# Reworking a nanobody against hydroxymyristoyl-ACP dehydratase, one mutation at a time

## The two chains and the site

The target is hydroxymyristoyl-ACP dehydratase from Xanthomonadales, an enzyme of bacterial fatty acid synthesis; the chain used may be a single domain of it.

Target sequence: MSEHATDRFRVAPDHPALPGHFPGNPLVPGVVVLDRVAAALEARGVVLAGFAQVKFAATLKPGEDARIELEPRDARWRFRVLRDADVVAAGEALAR

The binder is a nanobody, numbered here straight along the chain rather than by an antibody scheme.

Starting nanobody: EVQLVESGGGVVQPGGSLRLSCVASRITYGLGLMAWYRQTPGNQRDWLATISLDGRKNYADSVKGRFTVSRDNAKNTVYLQMNSLRPEDTALYYCRDIIRNYWGQGTLVTVSS

Predicted starting complex, target first:
Amino acid sequence: MSEHATDRFRVAPDHPALPGHFPGNPLVPGVVVLDRVAAALEARGVVLAGFAQVKFAATLKPGEDARIELEPRDARWRFRVLRDADVVAAGEALAR
Amino acid sequence: EVQLVESGGGVVQPGGSLRLSCVASRITYGLGLMAWYRQTPGNQRDWLATISLDGRKNYADSVKGRFTVSRDNAKNTVYLQMNSLRPEDTALYYCRDIIRNYWGQGTLVTVSS
Repeated sequence: MSEHATDRFRVAPDHPALPGHFPGNPLVPGVVVLDRVAAALEARGVVLAGFAQVKFAATLKPGEDARIELEPRDARWRFRVLRDADVVAAGEALAR
Repeated sequence: EVQLVESGGGVVQPGGSLRLSCVASRITYGLGLMAWYRQTPGNQRDWLATISLDGRKNYADSVKGRFTVSRDNAKNTVYLQMNSLRPEDTALYYCRDIIRNYWGQGTLVTVSS
């Protein structure tokens, strides 16, 4: 269930920030995925201090819809990035 | 392995300005979330500013209105424009790649009359 517009994202297939390998098997870089987690935290008034225990469990392709789940735990936020039911990335975001 | 190198530090009078640069090398897919910190002797590094991949910026209250973070993704470079400098801004300034948790070596800023 989406609470904020920033809790969902989709990287366009023609996005210029993707590496130069559009033909064949393009993948969304992990830095792009985590940048979107930071944006979702900012929408909640949280300034990111860092990440901990980040795991990338699946790939995300351009054009696929992703959603972000956040769970606050004191100065930490557990996050998951999901494509349908599959976990793409999970970890902790450390708040200021 | 990523390398971050800060430059642009120096000695400046109160009220003056400096522009710091942080150049990244040995990096794949470019820079993501980047931040600036500073440290005085005997203290922990203090967070100053963060800039995201798409240019979203956040600042510590102590530097809002005086410091501006920016980036040039084509050059893998992040900048910190420091205006209206005060003696309290004297510190070793570091850039940090937040996602990869890499730090630069630091560049010294001294604000003295």

Every structure and every verdict on binding below came from computation, and nothing was measured.

The site mixes greasy and charged surface. One target helix offers Val31, Val32, Leu34 and Ala38, with Asp35, Arg36 and Glu42 among them. Beside it run Val46, Val47 and Leu48, then the strand residues Ala49 to Phe51. In the starting model, the nanobody's CDR2 covered the charged part of the helix, with Asp54 near Arg36 and Arg56 between Asp35 and Glu42. CDR3 placed Ile98 and Ile99 on the greasy part, and CDR1 contributed Tyr29 and Leu33. Each variant below is compared with the reference, meaning the best design up to that point.

## CDR2 over the charged helix

The first variant was R56Y, in the middle of CDR2. It was predicted to be severely harmful, so the reference stayed put. Arg56 had made salt bridges to the target's Asp35 and Glu42 and lay against Ala39. With Tyr56 the model did not settle on a trustworthy complex, so its new contacts can't be read. The likely reason is lost charge: tyrosine has no positive charge to offer two acids.

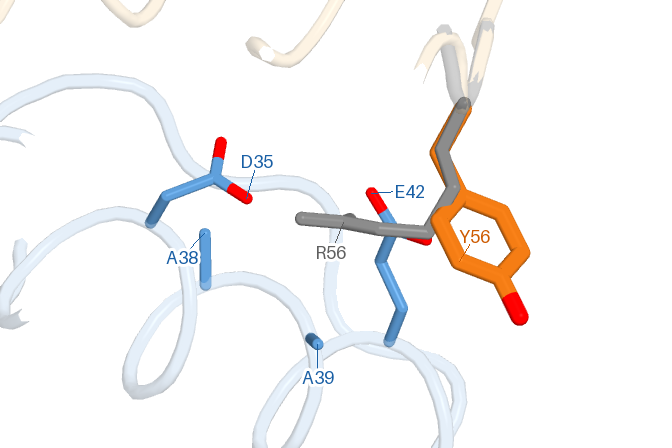
R56Y, with the old side chain in gray, the new one in orange and the target's Asp35, Ala38, Ala39 and Glu42 in blue. Here and below, any dashes link polar atoms that lie close in one sampled model; the text counts only contacts that most of the models share.

Next came D54K, two positions earlier. This scored below the reference and was dropped. Asp54 had formed a salt bridge with the target's Arg36, despite sitting near the like-charged Asp35. Lys54 made no lasting contact, and Arg56 lost its hydrogen bond to the backbone of Asp35. Repulsion between lysine and Arg36 probably contributed.

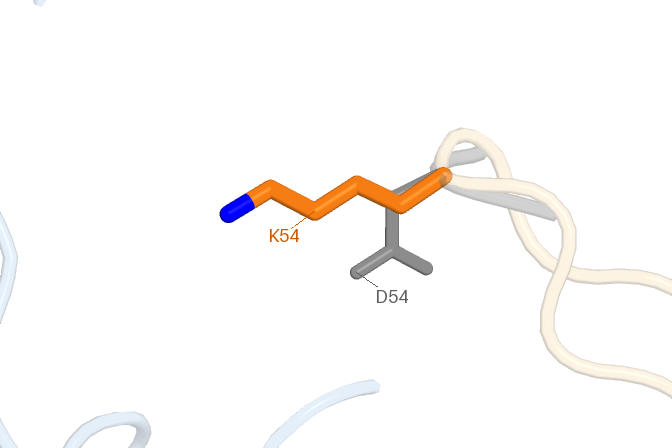
D54K, with no target residue close enough to be drawn.

L53F swapped one greasy CDR2 side chain for a larger, aromatic one. It too was predicted to be harmful, and the reference kept Leu53. That leucine had rested on the target's Val32 and Asp35. Phe53 lay instead on His15, Pro16 and Ala17, while the hydrogen bond from the residue's own backbone to Asp35 survived. Phenylalanine's extra bulk may be what moved the side chain off the helix.

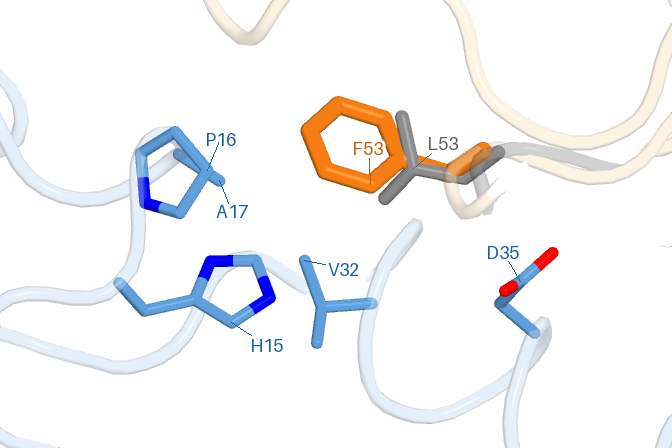
L53F, with the target's His15, Pro16, Ala17, Val32 and Asp35.

S52T added just one methyl group, yet the prediction was severely harmful, and the mutation was not kept. Ser52 had only a faint contact with the target's Asp35, and the Thr52 model gave no complex that could be trusted. The contacts therefore don't explain the size of the drop; a shortage of room for the methyl is one possibility.

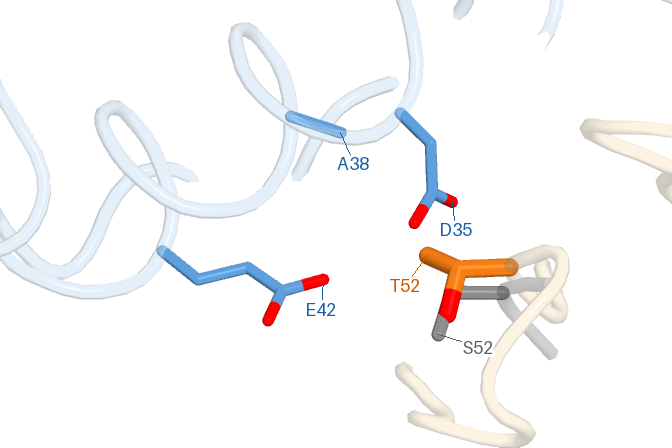
S52T, with the target's Asp35, Ala38 and Glu42.

## The start of CDR2 and the tip of CDR1

T50N changed the first part of CDR2, beside the target's Val47 and Leu48. It scored above the reference and became the new one. Thr50 had no steady contact with the target, and Asn50 made only light ones, to Val47 and Leu48. Nearby, the binder's Leu33 shifted from Ala38 and onto Leu48. These are small changes, and they only partly account for the gain.

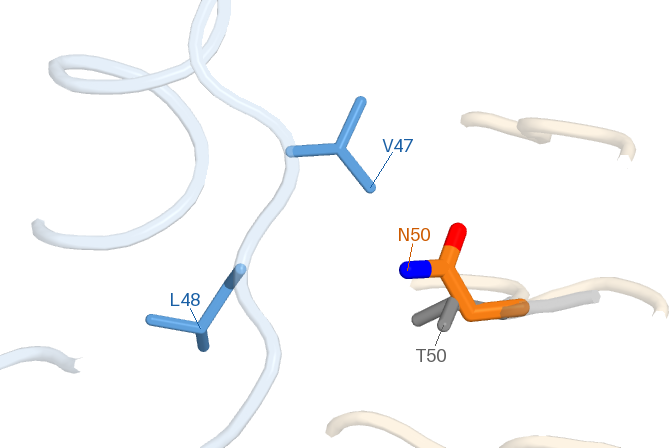
T50N, with the target's Val47 and Leu48.

In CDR1, Y29R was predicted to be harmless, neither better nor worse, and Tyr29 was retained. The tyrosine had brushed the target's Phe22, Pro29 and Val31; Arg29 lay against Pro29 alone. Since the original contacts were light, there was probably little to lose.

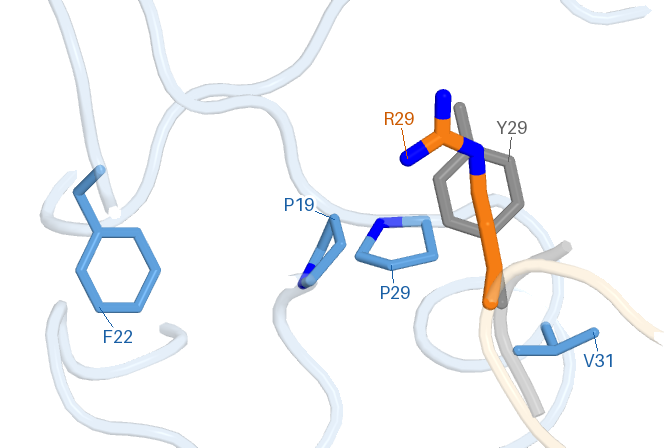
Y29R, with the target's Pro19, Phe22, Pro29 and Val31.

## From Arg36 across to Glu42

D54N returned to position 54, this time removing the charge while keeping nearly the same size. The variant scored below the reference and was set aside. The salt bridge to the target's Arg36 disappeared, leaving Asn54 with a slight contact to Asp35, and the neighbouring Leu53 no longer rested on Val32. Because the two side chains are so similar in size, the missing negative charge is the likeliest cause.

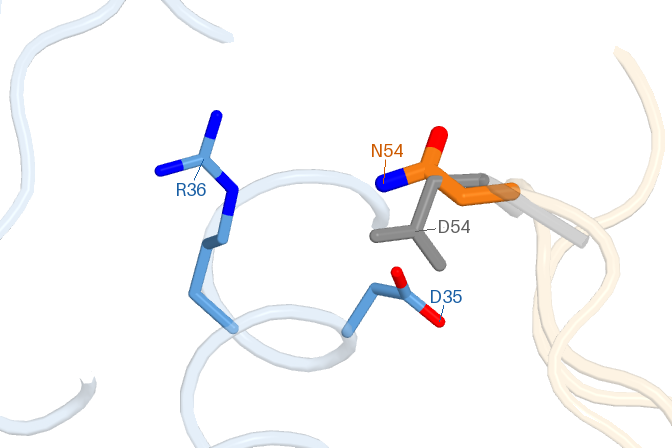
D54N, with the target's Asp35 and Arg36.

N58Q lengthened a polar side chain at the end of CDR2 by one carbon. It was predicted to be helpful and was carried forward. Asn58 had hydrogen-bonded to the target's Glu42 and rested on Val47. Gln58 lay against both residues, and its side chain hydrogen-bonded to the backbone of Val46 instead. Asn50, already in the reference, now also hydrogen-bonded to the backbone of Leu48. Greater reach plausibly helped at position 58.

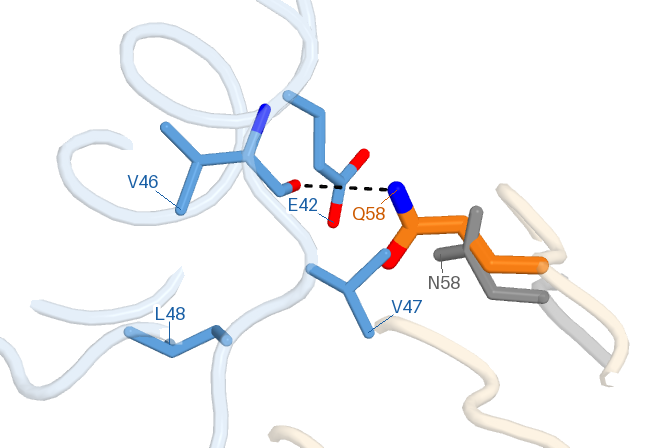
N58Q, with the target's Glu42, Val46, Val47 and Leu48.

R56K kept the positive charge at position 56 but changed the group that carries it. It came out level with the reference, so Arg56 stayed. Lys56 gave up the salt bridges to the target's Asp35 and Glu42, keeping contact with Glu42 and a hydrogen bond to that residue's backbone. Elsewhere, Tyr29 and Ile99 picked up contacts while Leu53 and Gln58 lost some. A retained positive charge near the acids may be why this swap was tolerated.

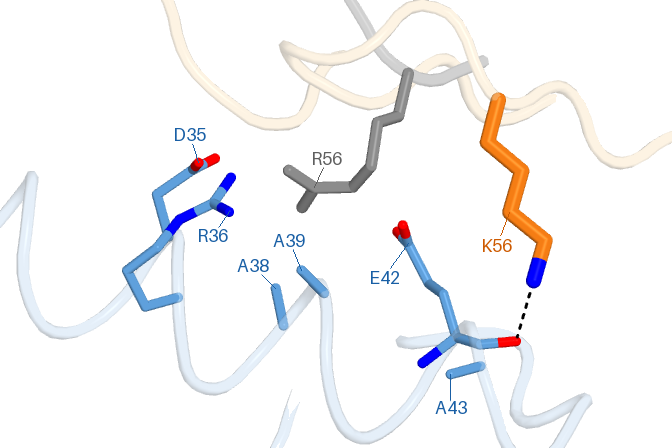
R56K, with the target's Asp35, Arg36, Ala38, Ala39, Glu42 and Ala43.

## Leu33 and the acid at position 54

L33F put an aromatic ring on the greasy part of CDR1. No real change was predicted, and Leu33 remained. Leu33 had rested on the target's Leu48; Phe33 covered both Leu48 and Ala38, and the binder's Ile98 also reached Leu48. More greasy contact was evidently not enough to move the prediction, and the contacts don't show why.

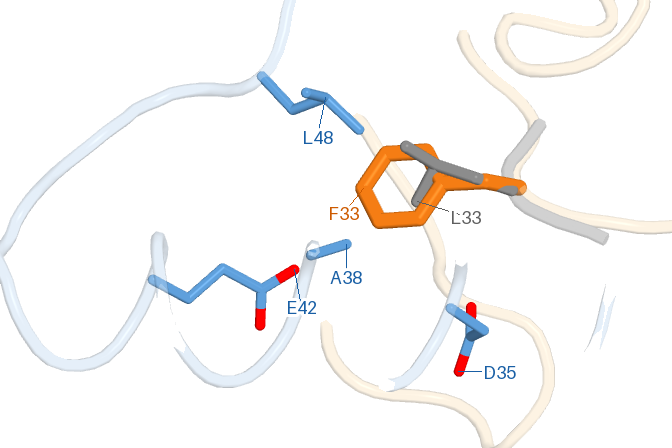
L33F, with the target's Asp35, Ala38, Glu42 and Leu48.

D54E kept the negative charge of position 54 on a side chain one carbon longer. The variant scored above the reference and replaced it. Glu54 held the salt bridge to the target's Arg36 and added a hydrogen bond to His15, though it still sat near the like-charged Asp35. The longer reach, with the charge preserved, is a reasonable explanation.

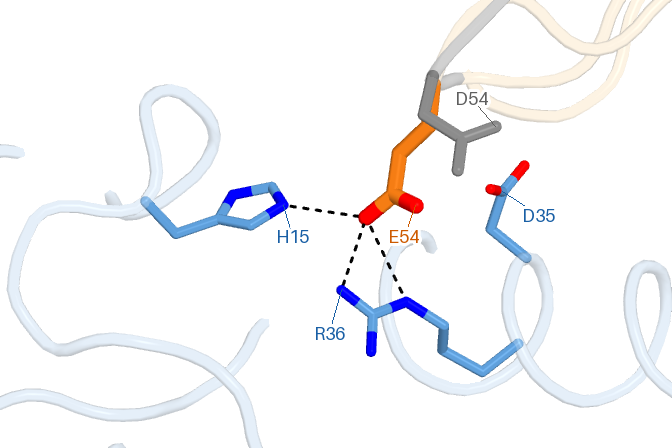
D54E, with the target's His15, Asp35 and Arg36.

## Around Asn50, with the outer loops

N50W replaced the small polar residue at position 50 with the largest side chain available. The mutation was predicted to be severely harmful and was rejected. Asn50 had hydrogen-bonded to the backbone of the target's Leu48. Trp50 left the model without a dependable complex, so no replacement contact can be named. Sheer size is the likely problem.

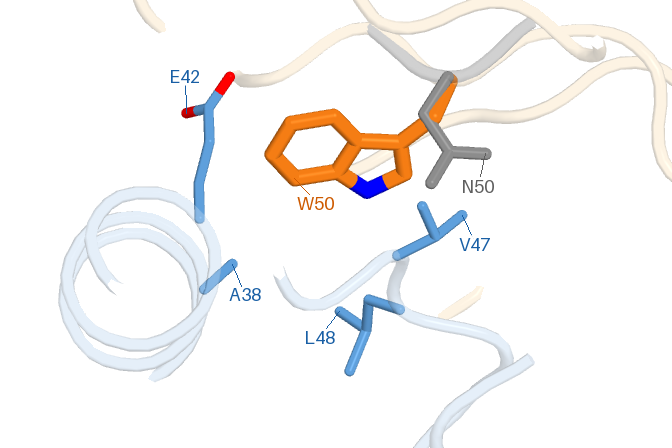
N50W, with the target's Ala38, Glu42, Val47 and Leu48.

Y29D went back to the CDR1 tip with a small acid. It was predicted to be harmless, and again Tyr29 stayed. The tyrosine's packing against the target's Pro29 was exchanged for a hydrogen bond from Asp29 to His21. One modest contact seems to have stood in for another.

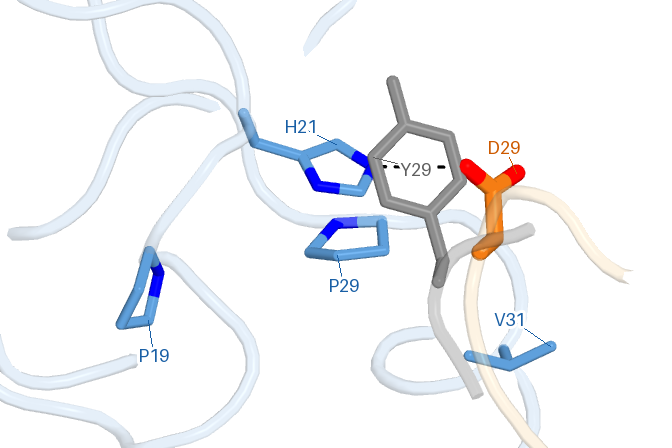
Y29D, with the target's Pro19, His21, Pro29 and Val31.

N50S tried a shorter polar side chain. This was predicted to be harmful, so Asn50 was kept. Ser50 had no steady contact with the target, and the hydrogen bond to the backbone of Leu48 was gone. Serine is polar, but probably too short to replace asparagine here.

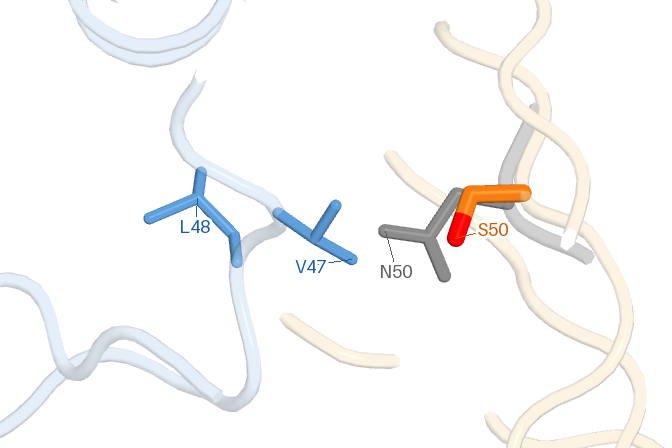
N50S, with the target's Val47 and Leu48.

N50L held the size close to asparagine's but removed the polarity. It also scored below the reference and went no further. Leu50 only grazed the target's Leu48 and could not replace the side-chain hydrogen bond. The binder's Leu33 moved from Leu48 to Ala38 and Phe51, which did not make up the difference.

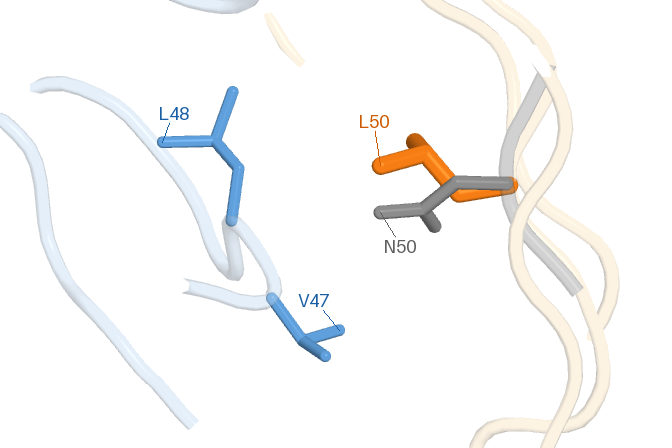
N50L, with the target's Val47 and Leu48.

I98V trimmed a greasy CDR3 side chain by one carbon. The prediction was essentially unchanged, and Ile98 remained in the reference. Ile98 had rested on the target's Gly50, whereas Val98 touched Ala49, Gly50 and Phe51 lightly. The two side chains are alike in shape and polarity, which fits the flat result.

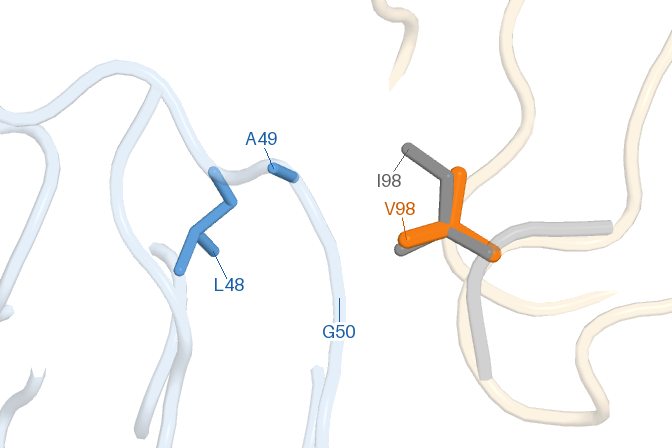
I98V, with the target's Leu48, Ala49 and Gly50.

S52N placed a larger polar side chain at position 52. It was predicted to be harmful, and Ser52 stayed. Asn52 actually gained a hydrogen bond to the target's Glu42, where serine had made only faint contacts. In the same model, however, Leu53 lost its packing on Val32 and Asp35 and its backbone hydrogen bond to Asp35. The added bulk may have cost more next door than it earned.

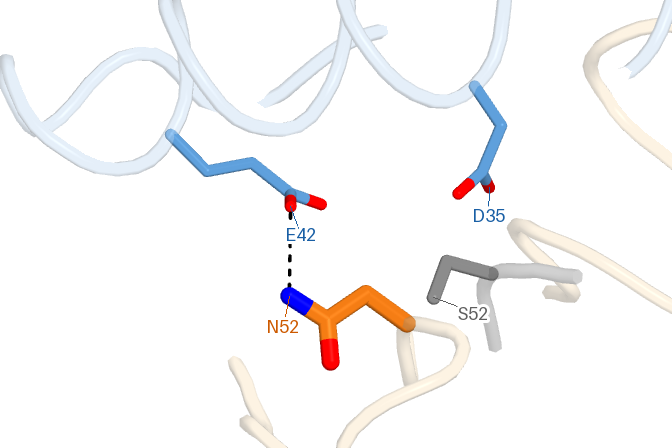
S52N, with the target's Asp35 and Glu42.

N50V tested a compact, greasy side chain at position 50. It scored below the reference and was discarded. Val50 had no steady contact with the target, and the hydrogen bond to Leu48's backbone was lost, while Leu33 again shifted to Ala38 and Phe51. Valine has no polar side-chain group with which to restore that bond.

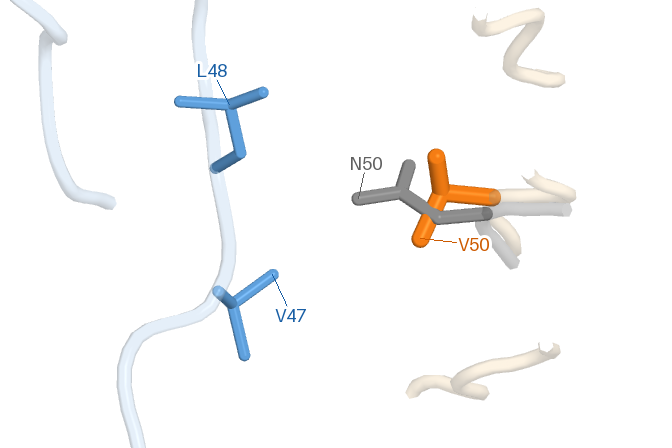
N50V, with the target's Val47 and Leu48.

## The final design and what this site wants

The overall best design carries T50N/N58Q/D54E, and is predicted to bind far better than the starting nanobody.

Final nanobody: EVQLVESGGGVVQPGGSLRLSCVASRITYGLGLMAWYRQTPGNQRDWLANISLEGRKQYADSVKGRFTVSRDNAKNTVYLQMNSLRPEDTALYYCRDIIRNYWGQGTLVTVSS

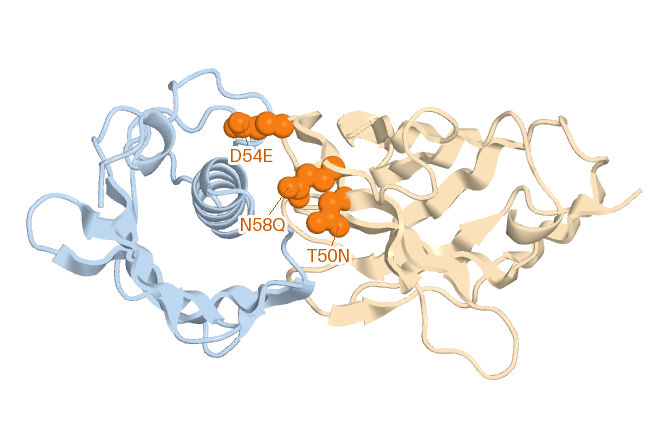
The whole final complex, with the target in pale blue, the binder in pale orange and the side chains that differ from the start as orange spheres.

The predictions favor treating CDR2 as the heart of this interface. Position 54 wants a negative charge facing the target's Arg36, with glutamate preferred over aspartate; neutral asparagine and positive lysine both scored lower. Position 56 wants a positive charge near Asp35 and Glu42. Arginine and lysine came out level there, and tyrosine is one to avoid.

Position 50 favors asparagine, which can hydrogen-bond to the backbone of Leu48. Threonine, serine, leucine, valine and especially tryptophan all fared worse, so neither polarity nor size alone is enough. At position 58, glutamine's longer polar side chain was preferred to asparagine. Position 53 favored leucine over phenylalanine, and position 52 is best left as serine, since both larger replacements were harmful, for reasons the contacts only partly show.

Positions 29, 33 and 98 look forgiving of the few changes tried. Trp47, Arg96 and Ile99 also touch the target in the final model, but they were never varied, so their importance remains open. Each of the three retained mutations was judged on top of those before it, so how much each would help alone in the starting nanobody is unknown.